A surface that mixes greasy side chains with lysines and arginines asks two things of a binder: cover the hydrocarbon, and find company for the charges. The site here, on a flavodoxin domain-containing protein from the Terrabacteria group, posed that problem, with L87, Y89, F121 and M125 lying among basic residues such as R88, R114, K144 and K147.

Target sequence: MSKVTLLYASIHHNNTKKVVDYIKNNLNDEINVLDITKTKYCDLSNSEYIIFASGIYHGSMHQSIVKYINDTDLIDKKIILFYTCGLRYKDYVASLGKKLIKKNAKYIGSCYCRGHDTNGFIKKMGGIGKSHPNEKDCFKVLIKIKKLMKKY

The starting binder had 63 residues and met the site with two helices and the loop between them.

Starting sequence: QSLRARIRRLIRLLRRRLRRLQAGNAGDDPGEQEYGVTEADIQFFIADVRDQIAELEAKLAAA

The two are predicted to dock like this:
Amino acid sequence: MSKVTLLYASIHHNNTKKVVDYIKNNLNDEINVLDITKTKYCDLSNSEYIIFASGIYHGSMHQSIVKYINDTDLIDKKIILFYTCGLRYKDYVASLGKKLIKKNAKYIGSCYCRGHDTNGFIKKMGGIGKSHPNEKDCFKVLIKIKKLMKKY
Amino acid sequence: QSLRARIRRLIRLLRRRLRRLQAGNAGDDPGEQEYGVTEADIQFFIADVRDQIAELEAKLAAA
Repeated sequence: MSKVTLLYASIHHNNTKKVVDYIKNNLNDEINVLDITKTKYCDLSNSEYIIFASGIYHGSMHQSIVKYINDTDLIDKKIILFYTCGLRYKDYVASLGKKLIKKNAKYIGSCYCRGHDTNGFIKKMGGIGKSHPNEKDCFKVLIKIKKLMKKY
Repeated sequence: QSLRARIRRLIRLLRRRLRRLQAGNAGDDPGEQEYGVTEADIQFFIADVRDQIAELEAKLAAA
């Protein structure tokens, strides 16, 4: 039984899925990885750590991640938020982190890496972040997740 | 708002973040800062923000 469950939504350029696959293949812990857009039920009773992963859409994580958090009992679960974005000029998960704390989850941290973004007005400038996510990005995310799980 | 104006706004936001990081404040993510934001993390964020600004400046020059 996995002590770590990762729930992801990956829509554009597979940015998030690329990093999630790297994490799955390189995290020493047994990890259960699920696409939240295809998963109706997930038994979290044996999960100590839950990682939520998505891109940023309209300034926040994907709606399927937000809805799952709203609708799920996460009391005492250790939560990491991971996201990909074309540009990181603000904390896209500050509000969601506060919600997790109010729901008595153990929000232990977040991390991000850049991804290829061609949406909205970014498309008009020819996209951004085309060289991302890369292996250095994936490694840094993996290391941050390991540090958070070691400390908490 | 013109494309150039929107790019300049993003550069301003990133330069503000860069100044905060150079002062040792990774405060855009309290969870990361609170739970093991290291000097190496801050140096990585500085490098990452500089790369983002450079990419946007190249876009601005081409627009």

All structures and binding changes here came from a model's predictions, and none was measured.

The first design carried L56M, and was predicted to grip the target about as tightly as the starting binder. In the binder's second helix, L56 had nestled against the target's L87, M125 and I128. Methionine kept L87 and M125 but let go of I128. Another flexible, nonpolar side chain apparently served well enough, though the leucine stayed.

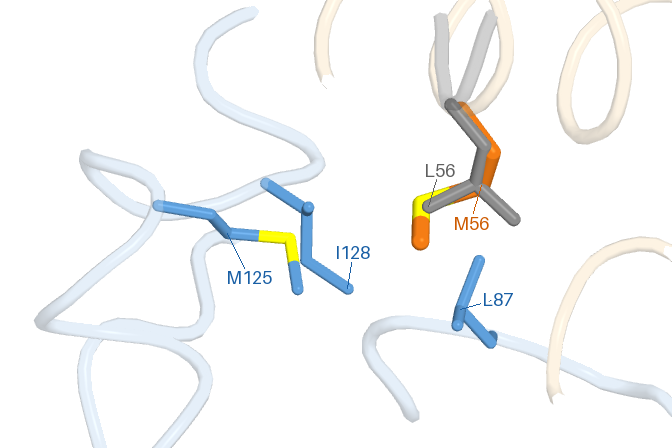
L56M beside target L87, M125 and I128, with the old side chain in gray, the new one in orange and target residues in blue. These views use one predicted model apiece and draw its polar contacts as dashes; the text follows the consensus of the predictions, so the two can differ.

The Q52Y variant's predicted binding fell far short of the starting binder's. Q52, one helical turn earlier, had touched the target's L87 and R114 and hydrogen-bonded to the backbone of R88. With tyrosine, the model could not place the binder reliably. A bulky ring may have been unable to fit where the slender amide reached the backbone.

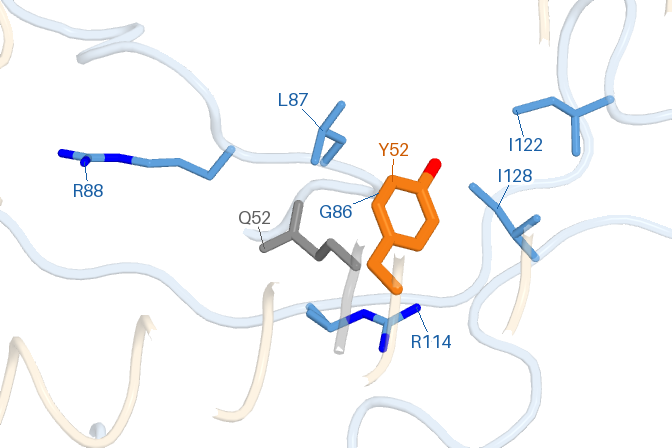
Q52Y with target G86, L87, R88, R114, I122 and I128.

T38D made a likely better binder. The loop threonine had no consistent contact with the target, whereas aspartate formed a salt bridge with target K147. Pairing that lysine plausibly outweighed the side effects: binder L10 left target L87, and binder D28 drew near the like-charged target D91. This became the best design so far, and T38D was carried forward.

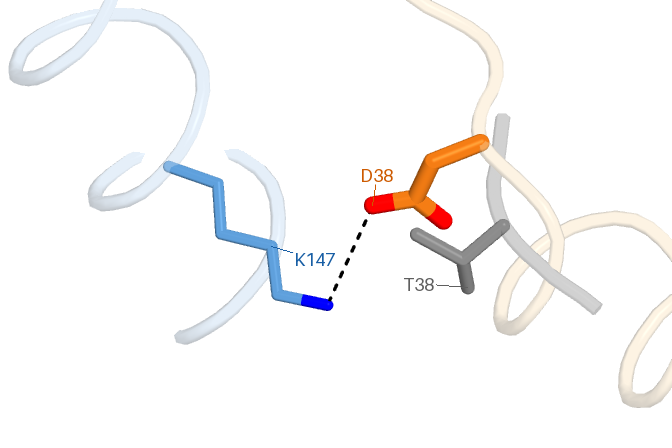
T38D and target K147.

With G36N added, predicted affinity held steady. The binder's loop kept its backbone hydrogen bond to target K144, and asparagine added hydrogen bonds to Y152 and the backbone of I108. Elsewhere, binder D28 lost a salt bridge to target R88. New hydrogen bonds often just replace those made with water, which may explain the lack of gain. Glycine stayed.

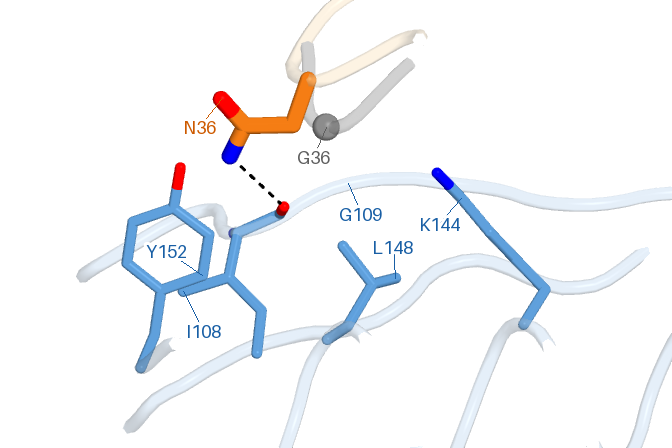
G36N with target I108, G109, K144, L148 and Y152.

In the L3Y+D38E variant, the binder's modelled hold was essentially unchanged. Tyrosine, in the first helix, kept the leucine's contacts with target K124 and M125 and also reached F121. The longer glutamate gave up the salt bridge to target K147 and only grazed K144 and K151. A gain may have offset a loss, or neither mattered much. Neither was kept.

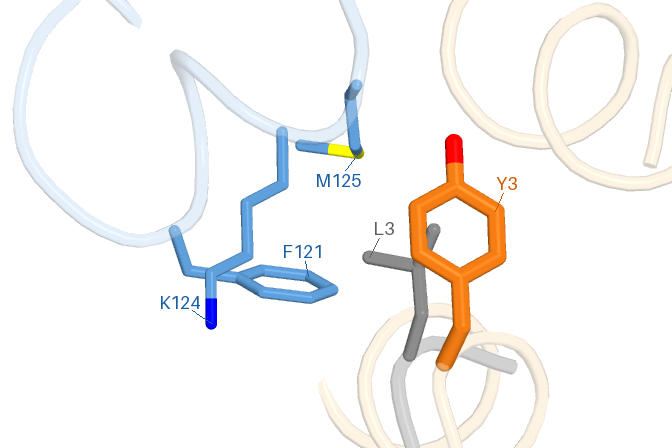
L3Y beside target F121, K124 and M125.

The E32K+E55K variant showed sharply reduced binding in the prediction. Binder E32 had sat in the loop near target D91, a like charge. E55, in the second helix, had formed a salt bridge with target R114, leaned on I128 and hydrogen-bonded to the backbone of G129. No dependable complex emerged. A lysine facing R114 is a plausible culprit, but the two charge reversals were not tested apart.

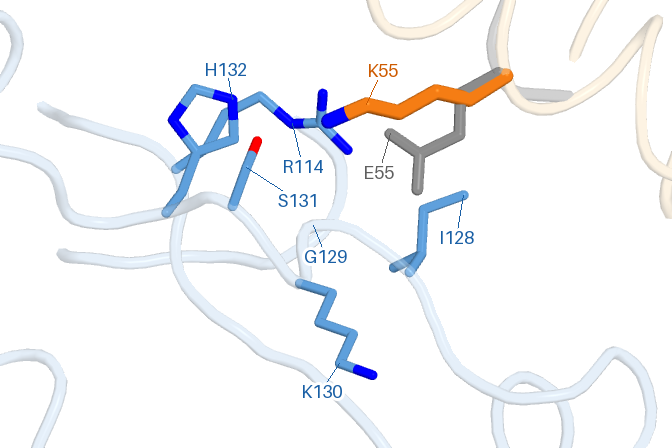
E55K overlaid on the earlier design's pose, with target R114, I128, G129, K130, S131 and H132.

With D28N+Y35L in its loop, the binder was expected to grip about as tightly as the best design so far. Asparagine traded the salt bridge with target R88 for a hydrogen bond, and shed the contacts with D91, including the repulsion. Leucine still touched target Y107 but lost the tyrosine's contact with I101. The loop seemed to absorb these trades, and the pair was set aside.

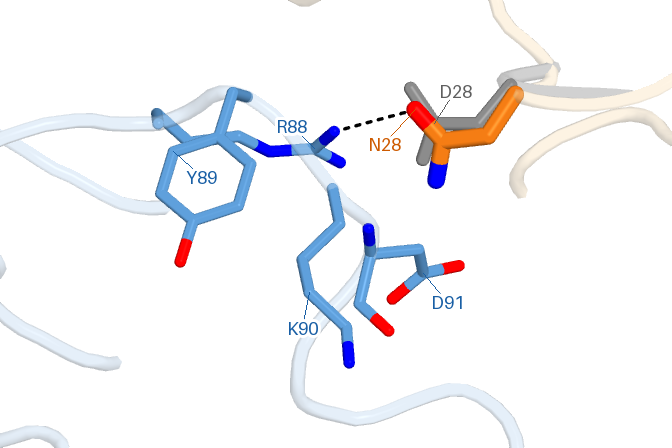
D28N with target R88, Y89, K90 and D91.

Computed binding for L13Y+L56D badly underperformed the best design so far. Binder L13 had rested on target Y89, and L56 on L87 and M125. The variant had no convincing bound arrangement. Pressing a carboxylate against nonpolar side chains strips away its water and offers little in return, so L56D was the natural suspect, although the larger ring at 13 could have contributed.

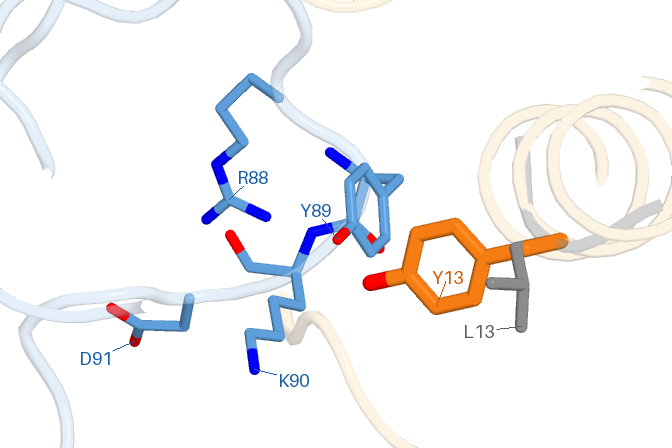
L13Y overlaid on the earlier design's pose, with target R88, Y89, K90 and D91.

D48P+K59A gave a likely poorer binder. D48 had hydrogen-bonded to target Y112 and touched R114, while proline merely brushed Y112. Alanine stayed against target M125 but could not make the lysine's hydrogen bonds to the backbones of M125 and G127. Proline may also have strained the second helix. A new salt bridge from binder D41 to target K147 did not make up the difference.

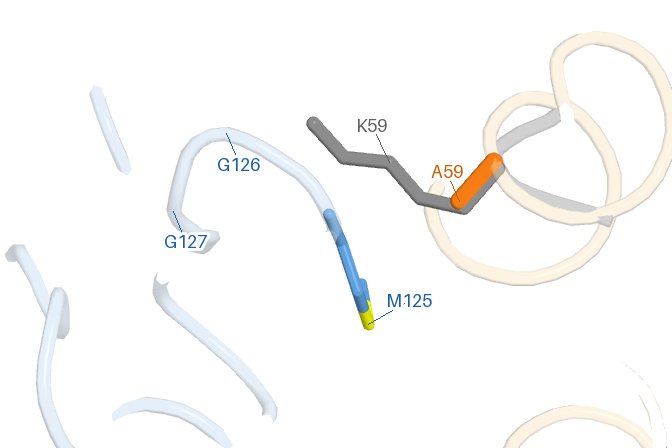
K59A beside target M125, G126 and G127.

When the binder carried L56E+K59L, its predicted affinity fell steeply. Glutamate still touched target L87 but lost M125. Leucine at 59 lay against M125 without the lysine's hydrogen bonds. The first helix also slipped, with binder L3, I7 and L10 losing target K124, M125 and F121, respectively. Either substitution, or both, could have unsettled this corner.

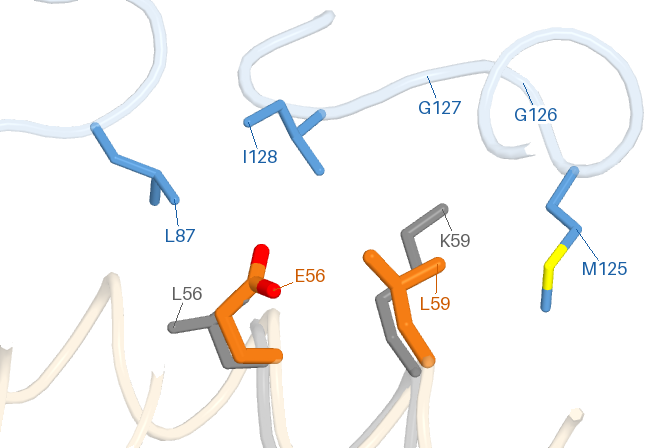
L56E+K59L with target L87, M125, G126, G127 and I128.

With L56R alone, the modelled hold was far weaker. The leucine's contacts with target L87 and M125 gave way to a complex the model could not settle on. Here the position was isolated. Since methionine had been tolerated, while designs with aspartate, glutamate or arginine all fared much worse, the simplest inference was that this spot disfavors charge of either sign.

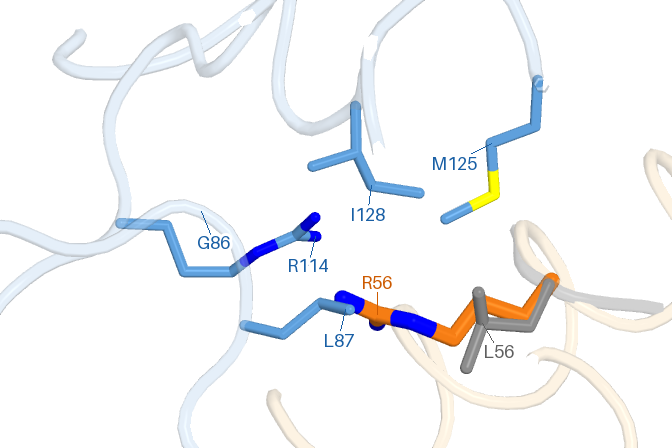
L56R overlaid on the earlier design's pose, with target G86, L87, R114, M125 and I128.

The I7S+E55M variant showed reduced predicted binding. Binder I7 had lain against target M125, and the small, polar serine only skimmed M125 and F121. Methionine at 55 retained target I128 but lost the R114 salt bridge and the G129 backbone hydrogen bond. Binder D48 paired with R114 instead, apparently without repaying the combined loss of nonpolar cover and polar bonds.

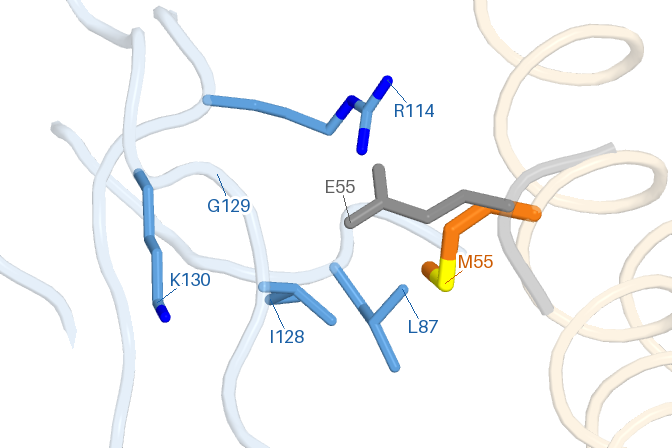
E55M with target L87, R114, I128, G129 and K130.

Once L14F+D28N was made, the binder was predicted to grip more tightly than the best design so far. In the first helix, L14 had touched only target Y89, while phenylalanine spread across L87, R88 and Y89. Asparagine gave up the R88 salt bridge but stayed against target K90 and D91, keeping the hydrogen bond to D91's backbone without the repulsion. D28N had brought no gain alongside Y35L, which hints at a role for the ring, but neither substitution was tested alone. Both joined T38D in the new best design so far.

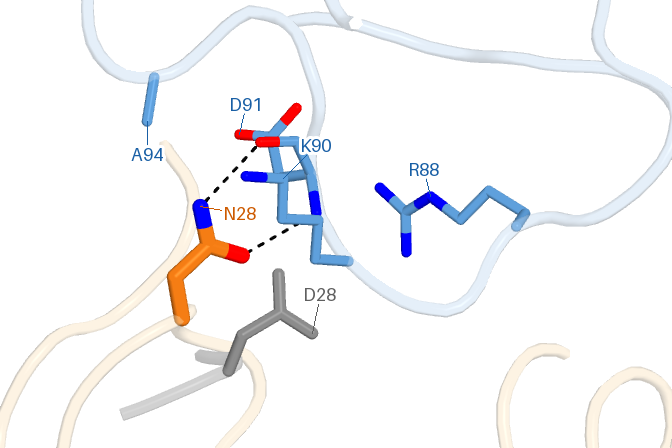
D28N beside target R88, K90, D91 and A94.

The R6L variant's computed binding paralleled that of the new best design. Arginine in the first helix had touched target F121, and leucine made no lasting contact. That touch was probably dispensable, but nothing was gained and R6 stayed.

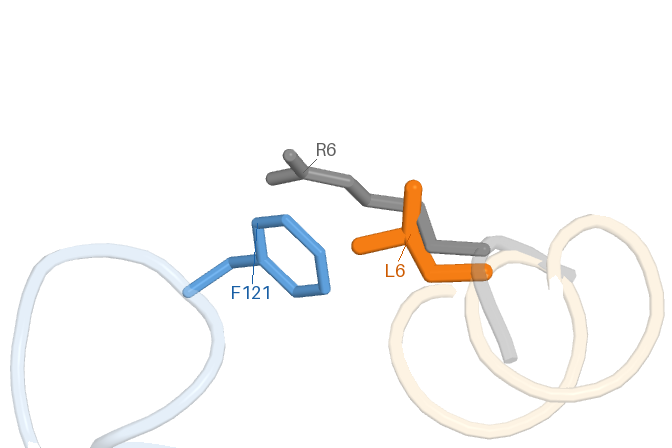
R6L and target F121.

R17D+F44Y was likely a poorer binder. Although binder R17 sat near the like-charged target R88, its long side chain had lain along Y89 and K90. The short aspartate hardly reached Y89. Tyrosine at 44, in the second helix, kept the phenylalanine's contacts with target Y112 and K140. Lost reach at 17 may have mattered more than relieved repulsion, though the added hydroxyl could also have cost something.

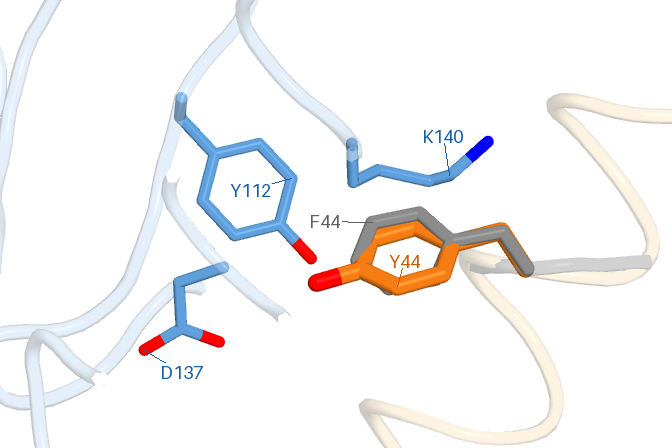
F44Y with target Y112, D137 and K140.

With N28S+E32R in the loop, expected affinity fell. Serine preserved the asparagine's contacts with target K90 and D91, including the backbone hydrogen bond. Binder E32, however, now had a salt bridge with target K98, and arginine turned that attraction into repulsion. This was the more obvious explanation, though binder R17 also lost touch with target K90.

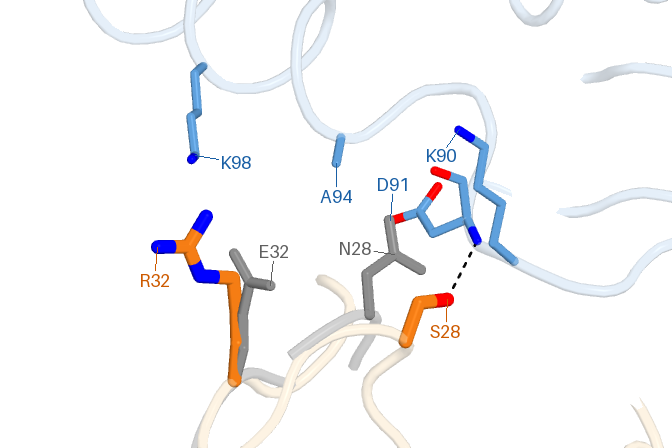
N28S+E32R with target K90, D91, A94 and K98.

In the F14Y+R17Q variant, the predicted hold was much weaker. Tyrosine kept the ring's contacts with target L87, R88 and Y89 and added a hydrogen bond to R88's backbone. Glutamine lost target K90 and scarcely met Y89. That echoed the earlier replacement of R17, but the contacts did not explain so large a drop.

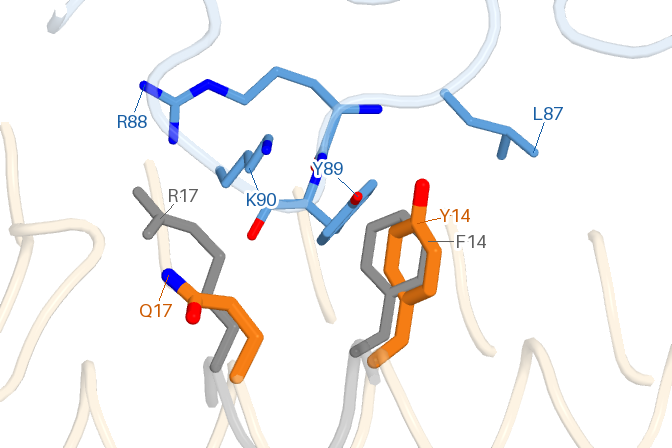
F14Y+R17Q with target L87, R88, Y89 and K90.

The best design overall therefore carried L14F+D28N+T38D. It was predicted to bind far better than the starting design, with a confidently modelled interface.

Final sequence: QSLRARIRRLIRLFRRRLRRLQAGNAGNDPGEQEYGVDEADIQFFIADVRDQIAELEAKLAAA

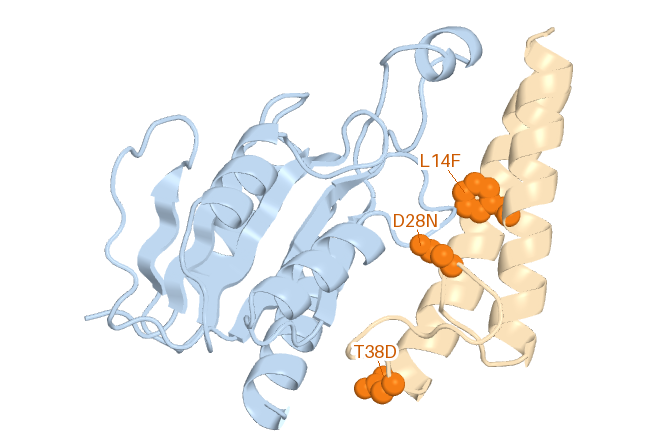
The whole final complex, with the target in pale blue, the binder in pale orange and side chains that differ from the start as orange spheres.

For this target, the predictions favored a nonpolar center ringed by well-placed polar groups. Binder position 56 suited leucine or methionine against target L87 and M125. In the first helix, the best design covered target M125 with L3 and I7, and the L87 to Y89 stretch with L13, F14 and the long R17. In the second, the predictions favored glutamine at 52 for the target's R88 backbone. They also supported keeping D48 for target Y112, E55 for R114 and K59 for the backbone around M125, though these were only changed in pairs.

In the binder's loop, the models favored acids facing the target's lysines, with aspartate at 38 for K147 and probably glutamate at 32 for K98, and accommodated a neutral asparagine at 28 beside target D91. Positions 6 and 36 tolerated the substitutions tried. The predictions argued against charge at 56 and a bulky ring at 52 and, less directly, against positive charge at 32 or 55, proline in the second helix and shorter side chains at 17.